# Reading a minibinder interface on a cupin

A histidine on a strand of the target, a cupin domain-containing protein, sits just after a proline and offers both a ring to pack against and nitrogens for hydrogen bonds. A 91-residue minibinder covers it and the neighboring loops. Every structure and binding outcome here is computed, not measured.

Target sequence: MPEITAIDDLTETPHAEVFTQREPRAVRLELDAGDEVPPHTHPGANVVLHLLDGRLDLSLDGETYELAPGDVARFSGEREISPQAVEASTALVVFAPAE

Starting binder: GKEIVKLLRKILKKYPDAKIFFSNGRGQLILSTKEGKLQLDDDKGEEKGPTFRATIKDEEVIETFKKLYEVLKKENITFKEFKKLLKEAKQ

This is the structural model for those sequences.
């Protein structure tokens, strides 16, 4: 049986594990307006971030990219990431092993 | 709570403008400063223990940071509770 999760049923914030299985690891990111995650890395992973709702400024190595609902970003986990919620935002983040 | 505030104050004494972030749901603690960063992340699962990353070389701050992570996890501190404790530590 596949693991099927309704994203809206998750309760942990700002992060909730989407699956019990860690491969692939998926996390729901939920930030209130004005909240941010400070610069950090995920070495050894490639990251896919899908903005489901809100407005997110995604900083990668100090360069900021504005995301709107429906946007999907893919980047190396070696880069310093810092998401900042311009509006209350919900995103799905998926981690894939690099190599 | 009083131990967490003491640990936060110890870090902030050294890095008064640090950004400090904790997310219990992911097991993530981040200290970000202009001098560098410390990061713990439960990315490999609890059995393996958290992954530690540092570009700050101050061993006392590193030990304080690791202790802070242990206490935050042990007390099951939420993000809202952490923000309150951090605000108290800055007073």
């Amino acid at each position: 049986m596949p693991e099927i999760t309704a994203i809206d049923d998750l309760t942990e914030t700002p992060h909730a594990e989407v699956f019990t299985q860690r491969e692939p690891r998926a996390v729901r990111l939920e930030l209130d307006a004005g909240d941010e995650v400070p610069p950090h890395t995920h070495p050894g992973a490639n990251v896919v971030l899908h903005l489901l709702d809100g407005r997110l400024d995604l900083s990668l190595d100090g360069e900021t990219y504005e995301l709107a609902p429906g946007d999907v970003a893919r980047f190396s986990g070696e880069r310093e990431i810092s998401p900042q919620a311009v509006e209350a935002s919900t995103a799905l983040v998926v981690f894939a092993p690099a190599e | 709570g009083k131990e967490i505030v003491k640990l936060l104050r110890k870090i902030l004494k050294k890095y008064p403008d640090a950004k400090i972030f904790f997310s219990n749901g992911r097991g993530q603690l981040i200290l970000s400063t202009k001098e560098g960063k410390l990061q713990l992340d439960d990315d490999k699962g609890e059995e393996k223990g958290p992954t530690f990353r540092a570009t700050i070389k101050d061993e006392e701050v590193i030990e304080t940071f690791k202790k802070l992570y242990e206490v935050l996890k042990k007390e099951n501190i939420t993000f809202k509770e952490f923000k309150k404790l951090l605000k108290e530590a800055k007073q």

Each design mutates the working design, the best so far, and is compared with it. All mutations are in the binder.

## The third strand and the target's Arg25

The first design carries p.Asp41Glu, where the binder's Asp41 forms a salt bridge with the target's Arg25. One would expect this variant to bind more tightly, and it becomes the working design. Glutamate keeps the bridge, perhaps reaching it more comfortably with its extra carbon, and the binder's Arg26 gains a hydrogen bond to the target's His15.

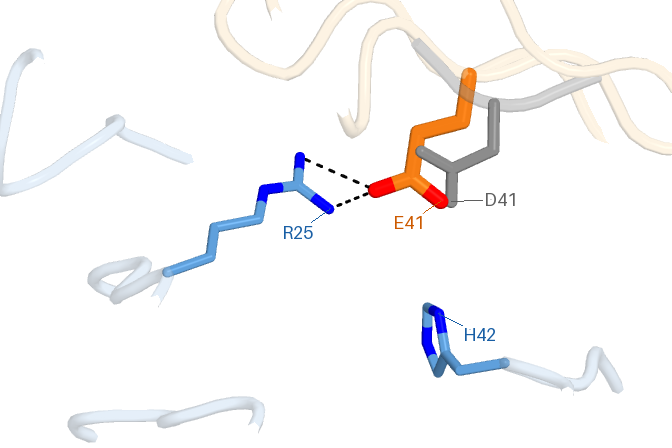
The p.Asp41Glu mutation beside target Arg25 and His42, with the old side chain gray, the new one orange and target residues blue. Throughout, dashed lines are the polar contacts of just the one model drawn; the text goes by what most predictions agree on, which may be fewer bonds.

## The central sheet

Next, p.Phe21Ser replaces a first-strand ring that packs against the target's Pro14, His15, Val37 and Pro38. The predicted interaction loses strength. Serine reaches only Pro38, probably leaving this largely nonpolar patch poorly covered.

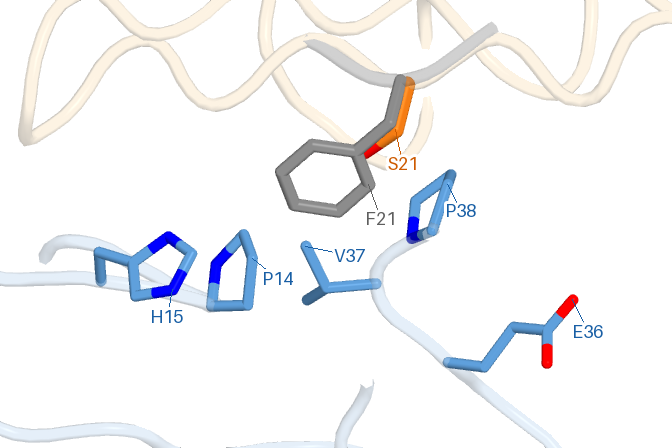
The p.Phe21Ser mutation with target Pro14, His15, Val37 and Pro38.

The pair p.Phe21Lys and p.Phe79Gln replaces the same ring and another, on the third helix, that contacts the target's Pro14 and Asp35. Should the binder carry both, its predicted affinity falls sharply. No reliable bound arrangement emerges. Losing both rings around Pro14 is a plausible cause, though their shares cannot be separated.

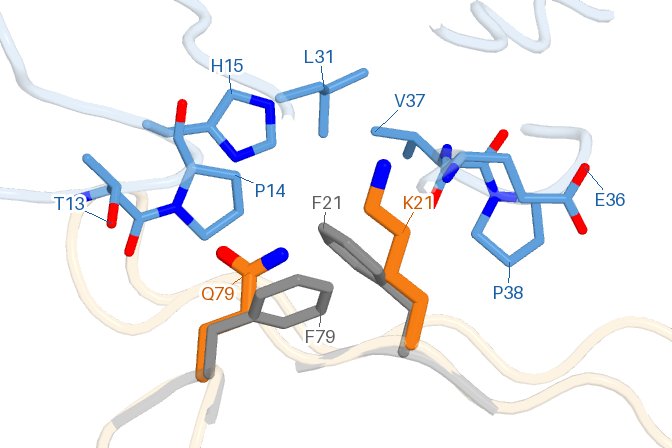
The p.Phe21Lys and p.Phe79Gln variant laid onto the earlier pose, with target Pro14, His15, Val37 and Pro38.

Another design combines p.Phe21Asp with p.Ser23Lys. The binder's Ser23, near Phe21 on the first strand, packs against the target's Pro14 and His15 and hydrogen-bonds to the latter. The computed binding outlook is strongly negative. The binder's placement is again uncertain, perhaps because two charges are hard to bury here.

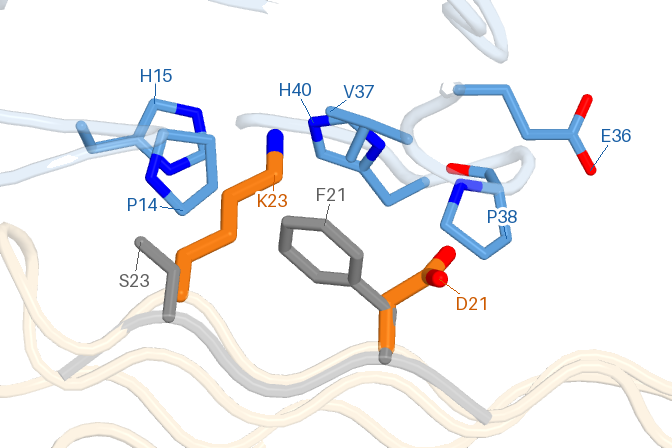
The p.Phe21Asp and p.Ser23Lys variant laid onto the earlier pose, with target Pro14, His15, Val37 and Pro38.

On the second strand, p.Ser32Ala changes a residue that only grazes the target's Pro38 and Pro39. By the model's reckoning, the variant binds about as well as the working design, which stays. Alanine makes equally little contact, suggesting that the hydroxyl contributes little.

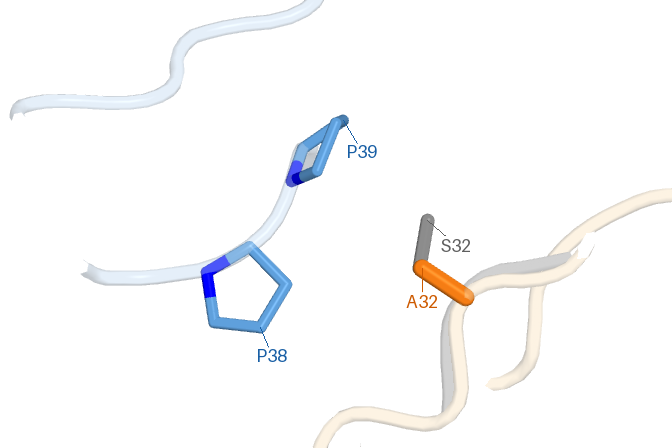
The p.Ser32Ala mutation with target Pro38 and Pro39.

With p.Phe21Tyr, a hydroxyl joins the ring lying on the target's Pro14, His15, Val37 and Pro38. The predicted effect is highly unfavorable for binding. Tyrosine keeps that packing and adds a hydrogen bond to His15, while the binder's Arg26 loses touch with the target's Phe95. These contacts hardly explain so large a drop; the hydroxyl may be costly to bury.

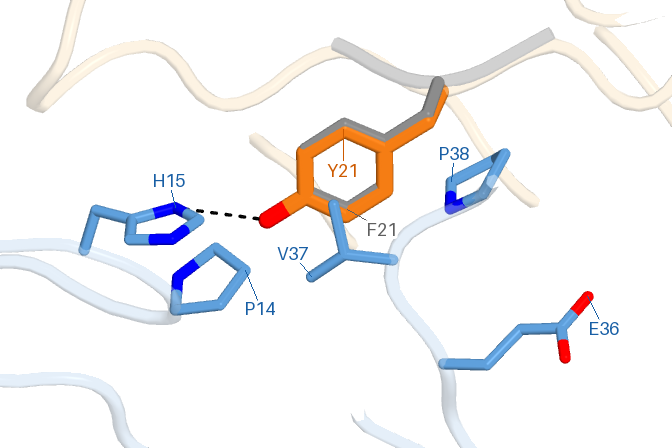
The p.Phe21Tyr mutation with target Pro14, His15, Val37 and Pro38.

## The edge at the target's Glu80

The p.Lys37Arg mutation alters a third-strand lysine that packs against the target's His40 and forms a salt bridge with its Glu80. One would expect tighter binding from this variant, which becomes the working design. Arginine retains the bridge, and its broad guanidinium group may engage the carboxylate better.

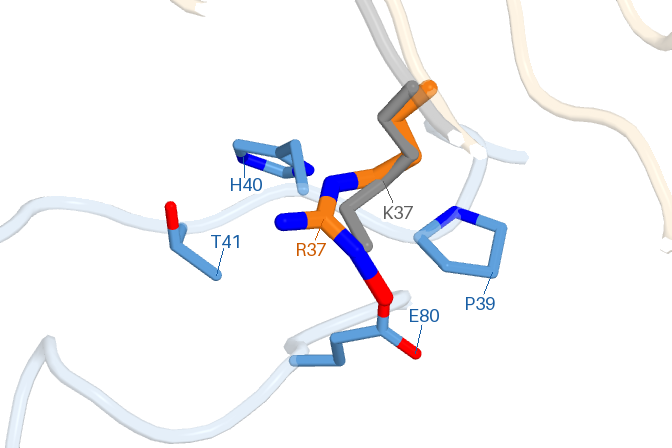
The p.Lys37Arg mutation with target His40 and Glu80.

## The loop beside the target's His15

One design pairs p.Arg26Trp with p.Lys83Arg. The binder's Arg26 rests on the target's His15, near the like-charged Arg25, while Lys83 on the third helix forms a salt bridge with the target's Asp35. The modelled interaction weakens. Arg83 keeps its bridge, and tryptophan contacts the target's His15, Arg25, Val27, His42 and Phe95 and hydrogen-bonds to Glu17. However, the binder's Asp43 loses a backbone hydrogen bond to the target's Arg22, and Phe79 leaves the target's Asp35. The bulky ring may shift the fit, but neither mutation is isolated.

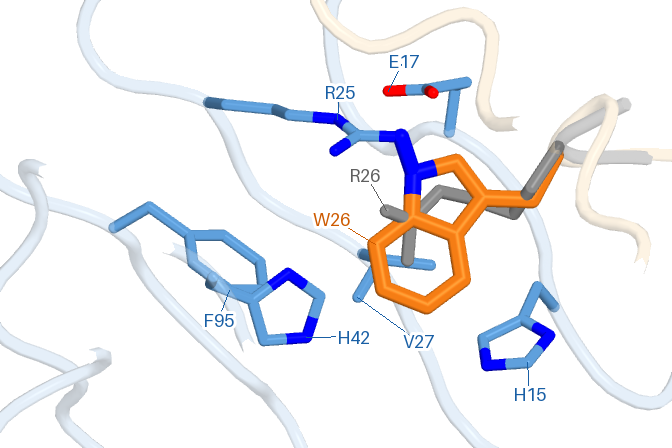
The p.Arg26Trp mutation with target His15, Glu17, Arg25, Val27, His42 and Phe95.

The p.Gly25Ala mutation adds a methyl group to a loop residue that merely brushes the target's Glu12, His15 and Glu17. With it, affinity is predicted to fall steeply. Alanine packs against Glu12 and His15, but the binder's Ile30 loses the target's Pro38, and the Asp43 backbone bond is lost. The methyl may nudge the binder without enough compensation.

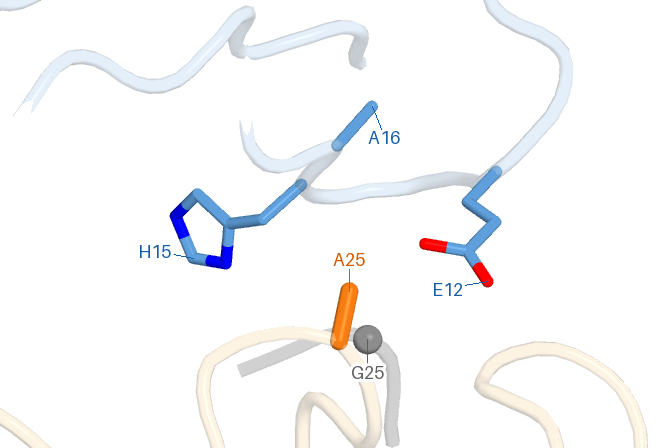
The p.Gly25Ala mutation with target Glu12, His15 and Ala16.

Next, p.Gly25Gln and p.Arg26Ala together replace that lightly touching glycine and the arginine on the target's His15. The predicted binding outlook is positive, and both enter the working design. Glutamine packs against the target's Glu12, Ala16 and Glu17 and hydrogen-bonds to the Glu17 backbone. Alanine keeps the His15 contact while removing a positive charge near the target's Arg25. Either change, or both, could account for the gain.

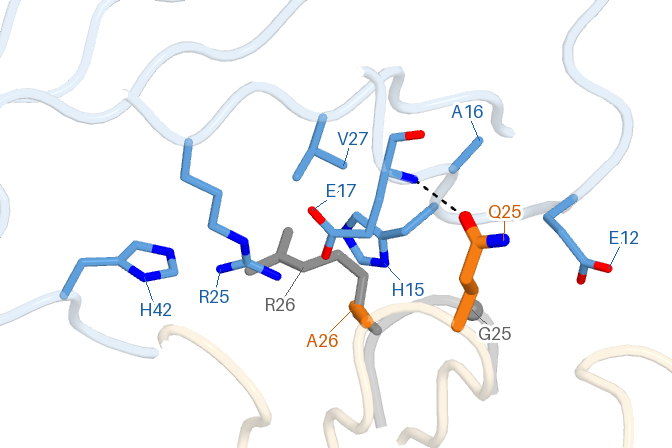
The p.Gly25Gln and p.Arg26Ala mutations with target Glu12, His15, Ala16, Glu17 and Arg25.

## Around the target's His15 and Arg25

The combination of p.Ala26Leu and p.Glu41Leu replaces the small residue on the target's His15 and the acid paired with its Arg25. The model reckons this a much weaker binder. Leu26 contacts both target residues, but Leu41 scarcely reaches Arg25. The lost salt bridge is a likely contributor, despite a new one between the binder's Asp42 and the target's Arg22.

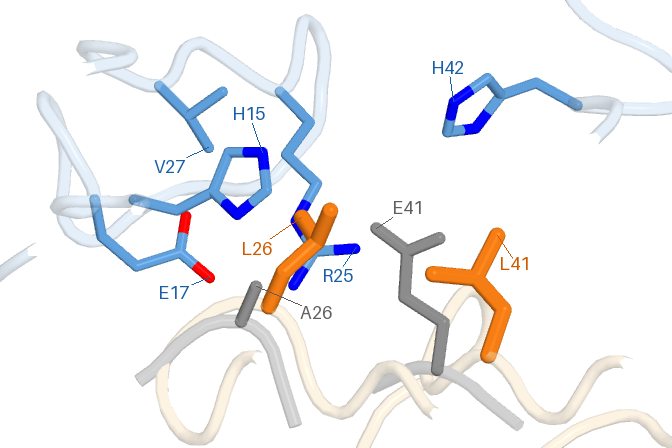
The p.Ala26Leu and p.Glu41Leu mutations with target His15, Arg25 and His42.

In p.Ser23Val, the serine that packs against the target's Pro14 and hydrogen-bonds to its His15 becomes a branched, nonpolar residue. The computed effect on binding is very unfavorable. Valine keeps the packing but cannot make the hydrogen bond. The binder's Gln28 bonds to His15 instead, apparently an inadequate substitute.

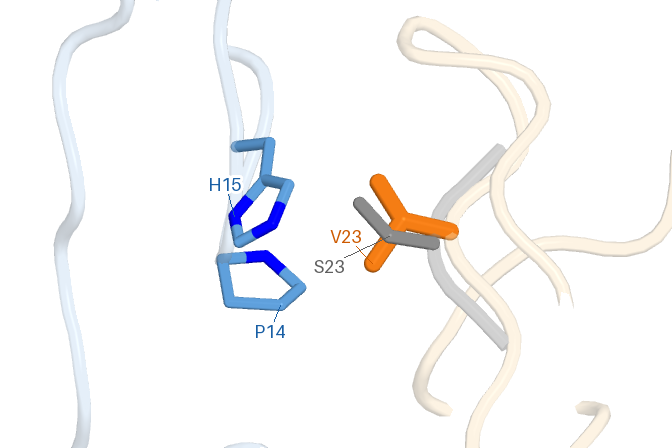
The p.Ser23Val mutation with target Pro14 and His15.

The p.Glu41Arg mutation reverses the charge of the residue bridging to the target's Arg25. One would expect far weaker binding. The new arginine hydrogen-bonds to the target's His42, but probably repels Arg25. The binder's Gln25 also loses its bond to the target's Glu17 backbone.

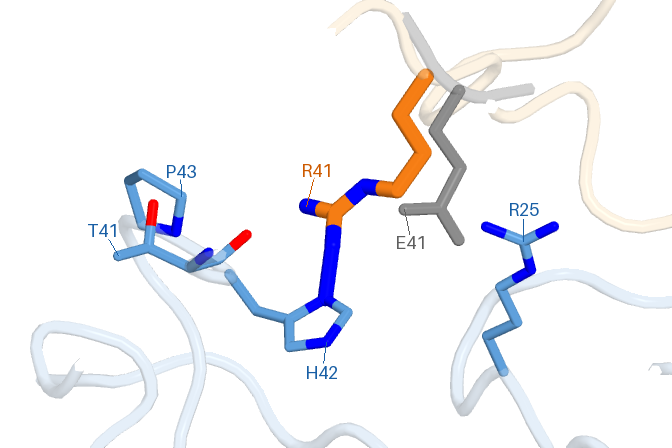
The p.Glu41Arg mutation with target Arg25 and His42.

Together, p.Glu41Leu and p.Phe79Lys replace the partner of the target's Arg25 and the ring against its Pro14 and Asp35. The predicted interaction loses much of its strength. No dependable complex is obtained, possibly because two separate anchors disappear at once.

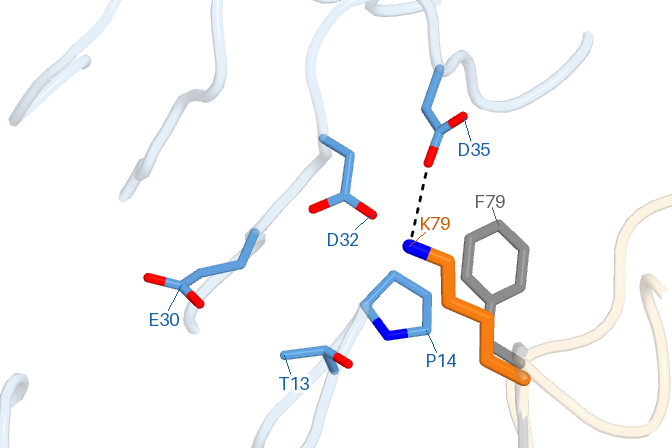
The p.Phe79Lys mutation with target Thr13, Pro14 and Asp35.

## An outer loop and the second and third strands

The p.Glu46Gln mutation neutralizes a loop residue with no consistent target contact. Should the binder carry it, predicted affinity drops sharply. Glutamine makes no steady contact either, yet the binder's Gln25 lets go of the target's Ala16 and Glu17, and Asp43 gains a salt bridge to the target's Arg22. The effect seems indirect, and the contacts do not reveal its cause.

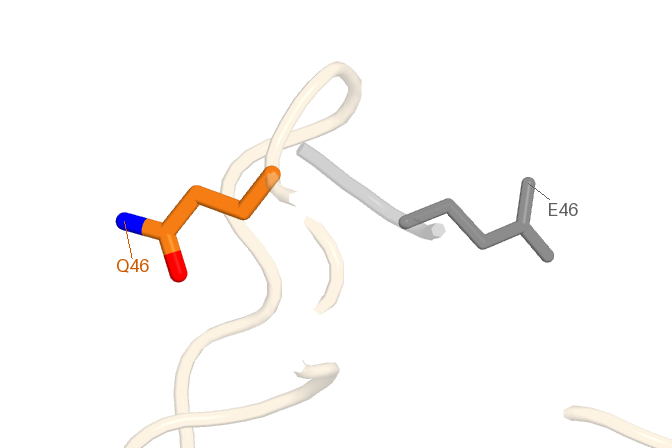
The p.Glu46Gln mutation, with the old binder laid onto the new pose and no target residue close enough to draw.

With p.Arg37Tyr, a ring replaces the arginine that packs against the target's His40 and pairs with its Glu80. The modelled binding outlook is negative. Tyrosine touches Glu80 and hydrogen-bonds to the target's Thr41, which probably does not repay the lost salt bridge.

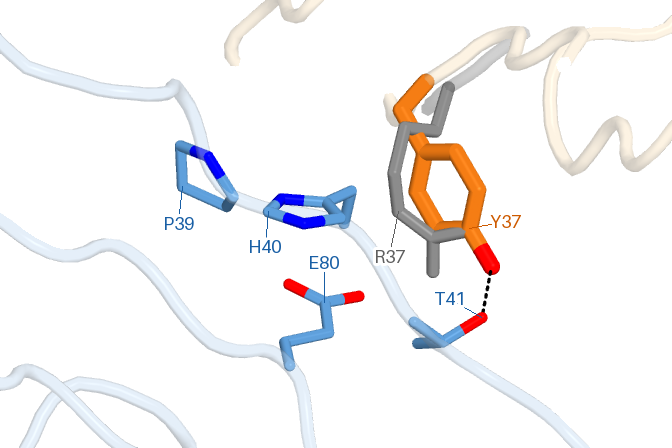
The p.Arg37Tyr mutation with target His40, Thr41 and Glu80.

The p.Ile30Ser mutation shrinks a second-strand residue packed against the target's Pro38 and His40. By the model's reckoning, this is a far weaker binder. Serine only skims His40, likely leaving a gap where isoleucine supplied nonpolar bulk.

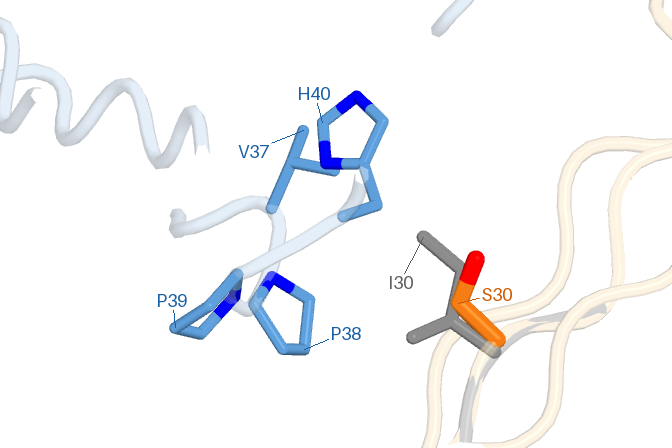
The p.Ile30Ser mutation with target Pro38 and His40.

On its own, p.Glu41Leu removes the carboxylate paired with the target's Arg25. The predicted effect is strongly unfavorable for binding. Leucine packs against the target's His42, while the binder's Gln25 loses the target's Ala16 and Glu17. This mutation alone could therefore explain the poor predictions for both pairs containing it.

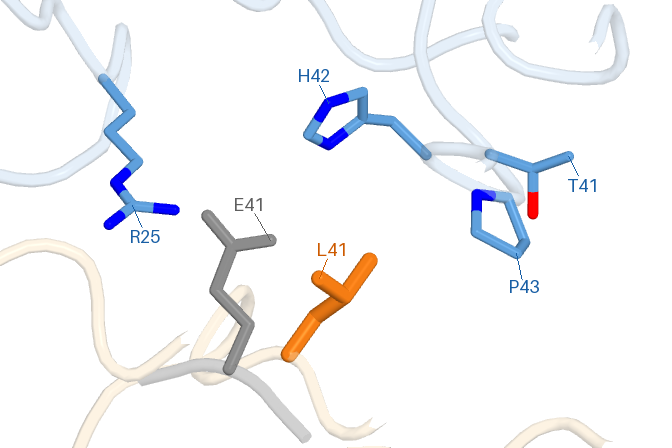
The p.Glu41Leu mutation with target Arg25 and His42.

## What the target asks of a binder

The best design carries p.Gly25Gln, p.Arg26Ala, p.Lys37Arg and p.Asp41Glu. It is predicted to bind far better than the starting binder, with a confidently modelled interface.

Final binder: GKEIVKLLRKILKKYPDAKIFFSNQAGQLILSTKEGRLQLEDDKGEEKGPTFRATIKDEEVIETFKKLYEVLKKENITFKEFKKLLKEAKQ

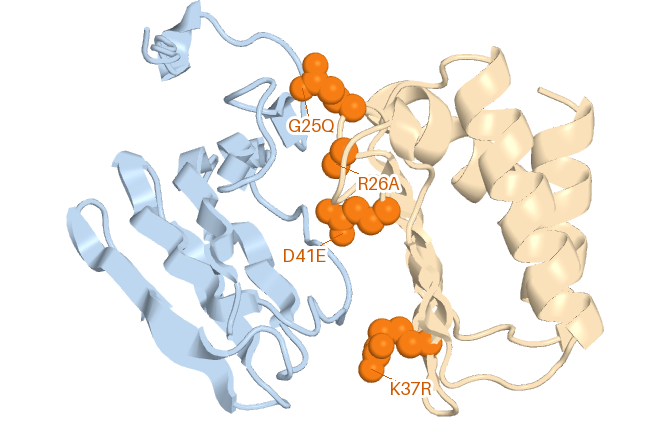
The final complex, with the target pale blue, the binder pale orange and the side chains that differ from the start as orange spheres.

The predictions favor a nonpolar center, with binder Phe21 over the target's Pro14, His15, Val37 and Pro38, and Ile30 against its Pro38 and His40. Binder Phe79 adjoins this patch, though it is never mutated alone. The target's His15 suits the small, hydrogen-bonding Ser23, and the neighboring binder loop does best with Gln25 and Ala26 as a pair.

Around that center, the predictions favor complementary charges: binder Glu41 facing the target's Arg25, and binder Arg37 facing its Glu80. They disfavor serine at binder position 21 or 30, tyrosine at 21, valine at 23, alanine at 25 beside Arg26, and trading either salt bridge for other contacts. Binder Glu46 is also best retained, although it has no steady contact with the target.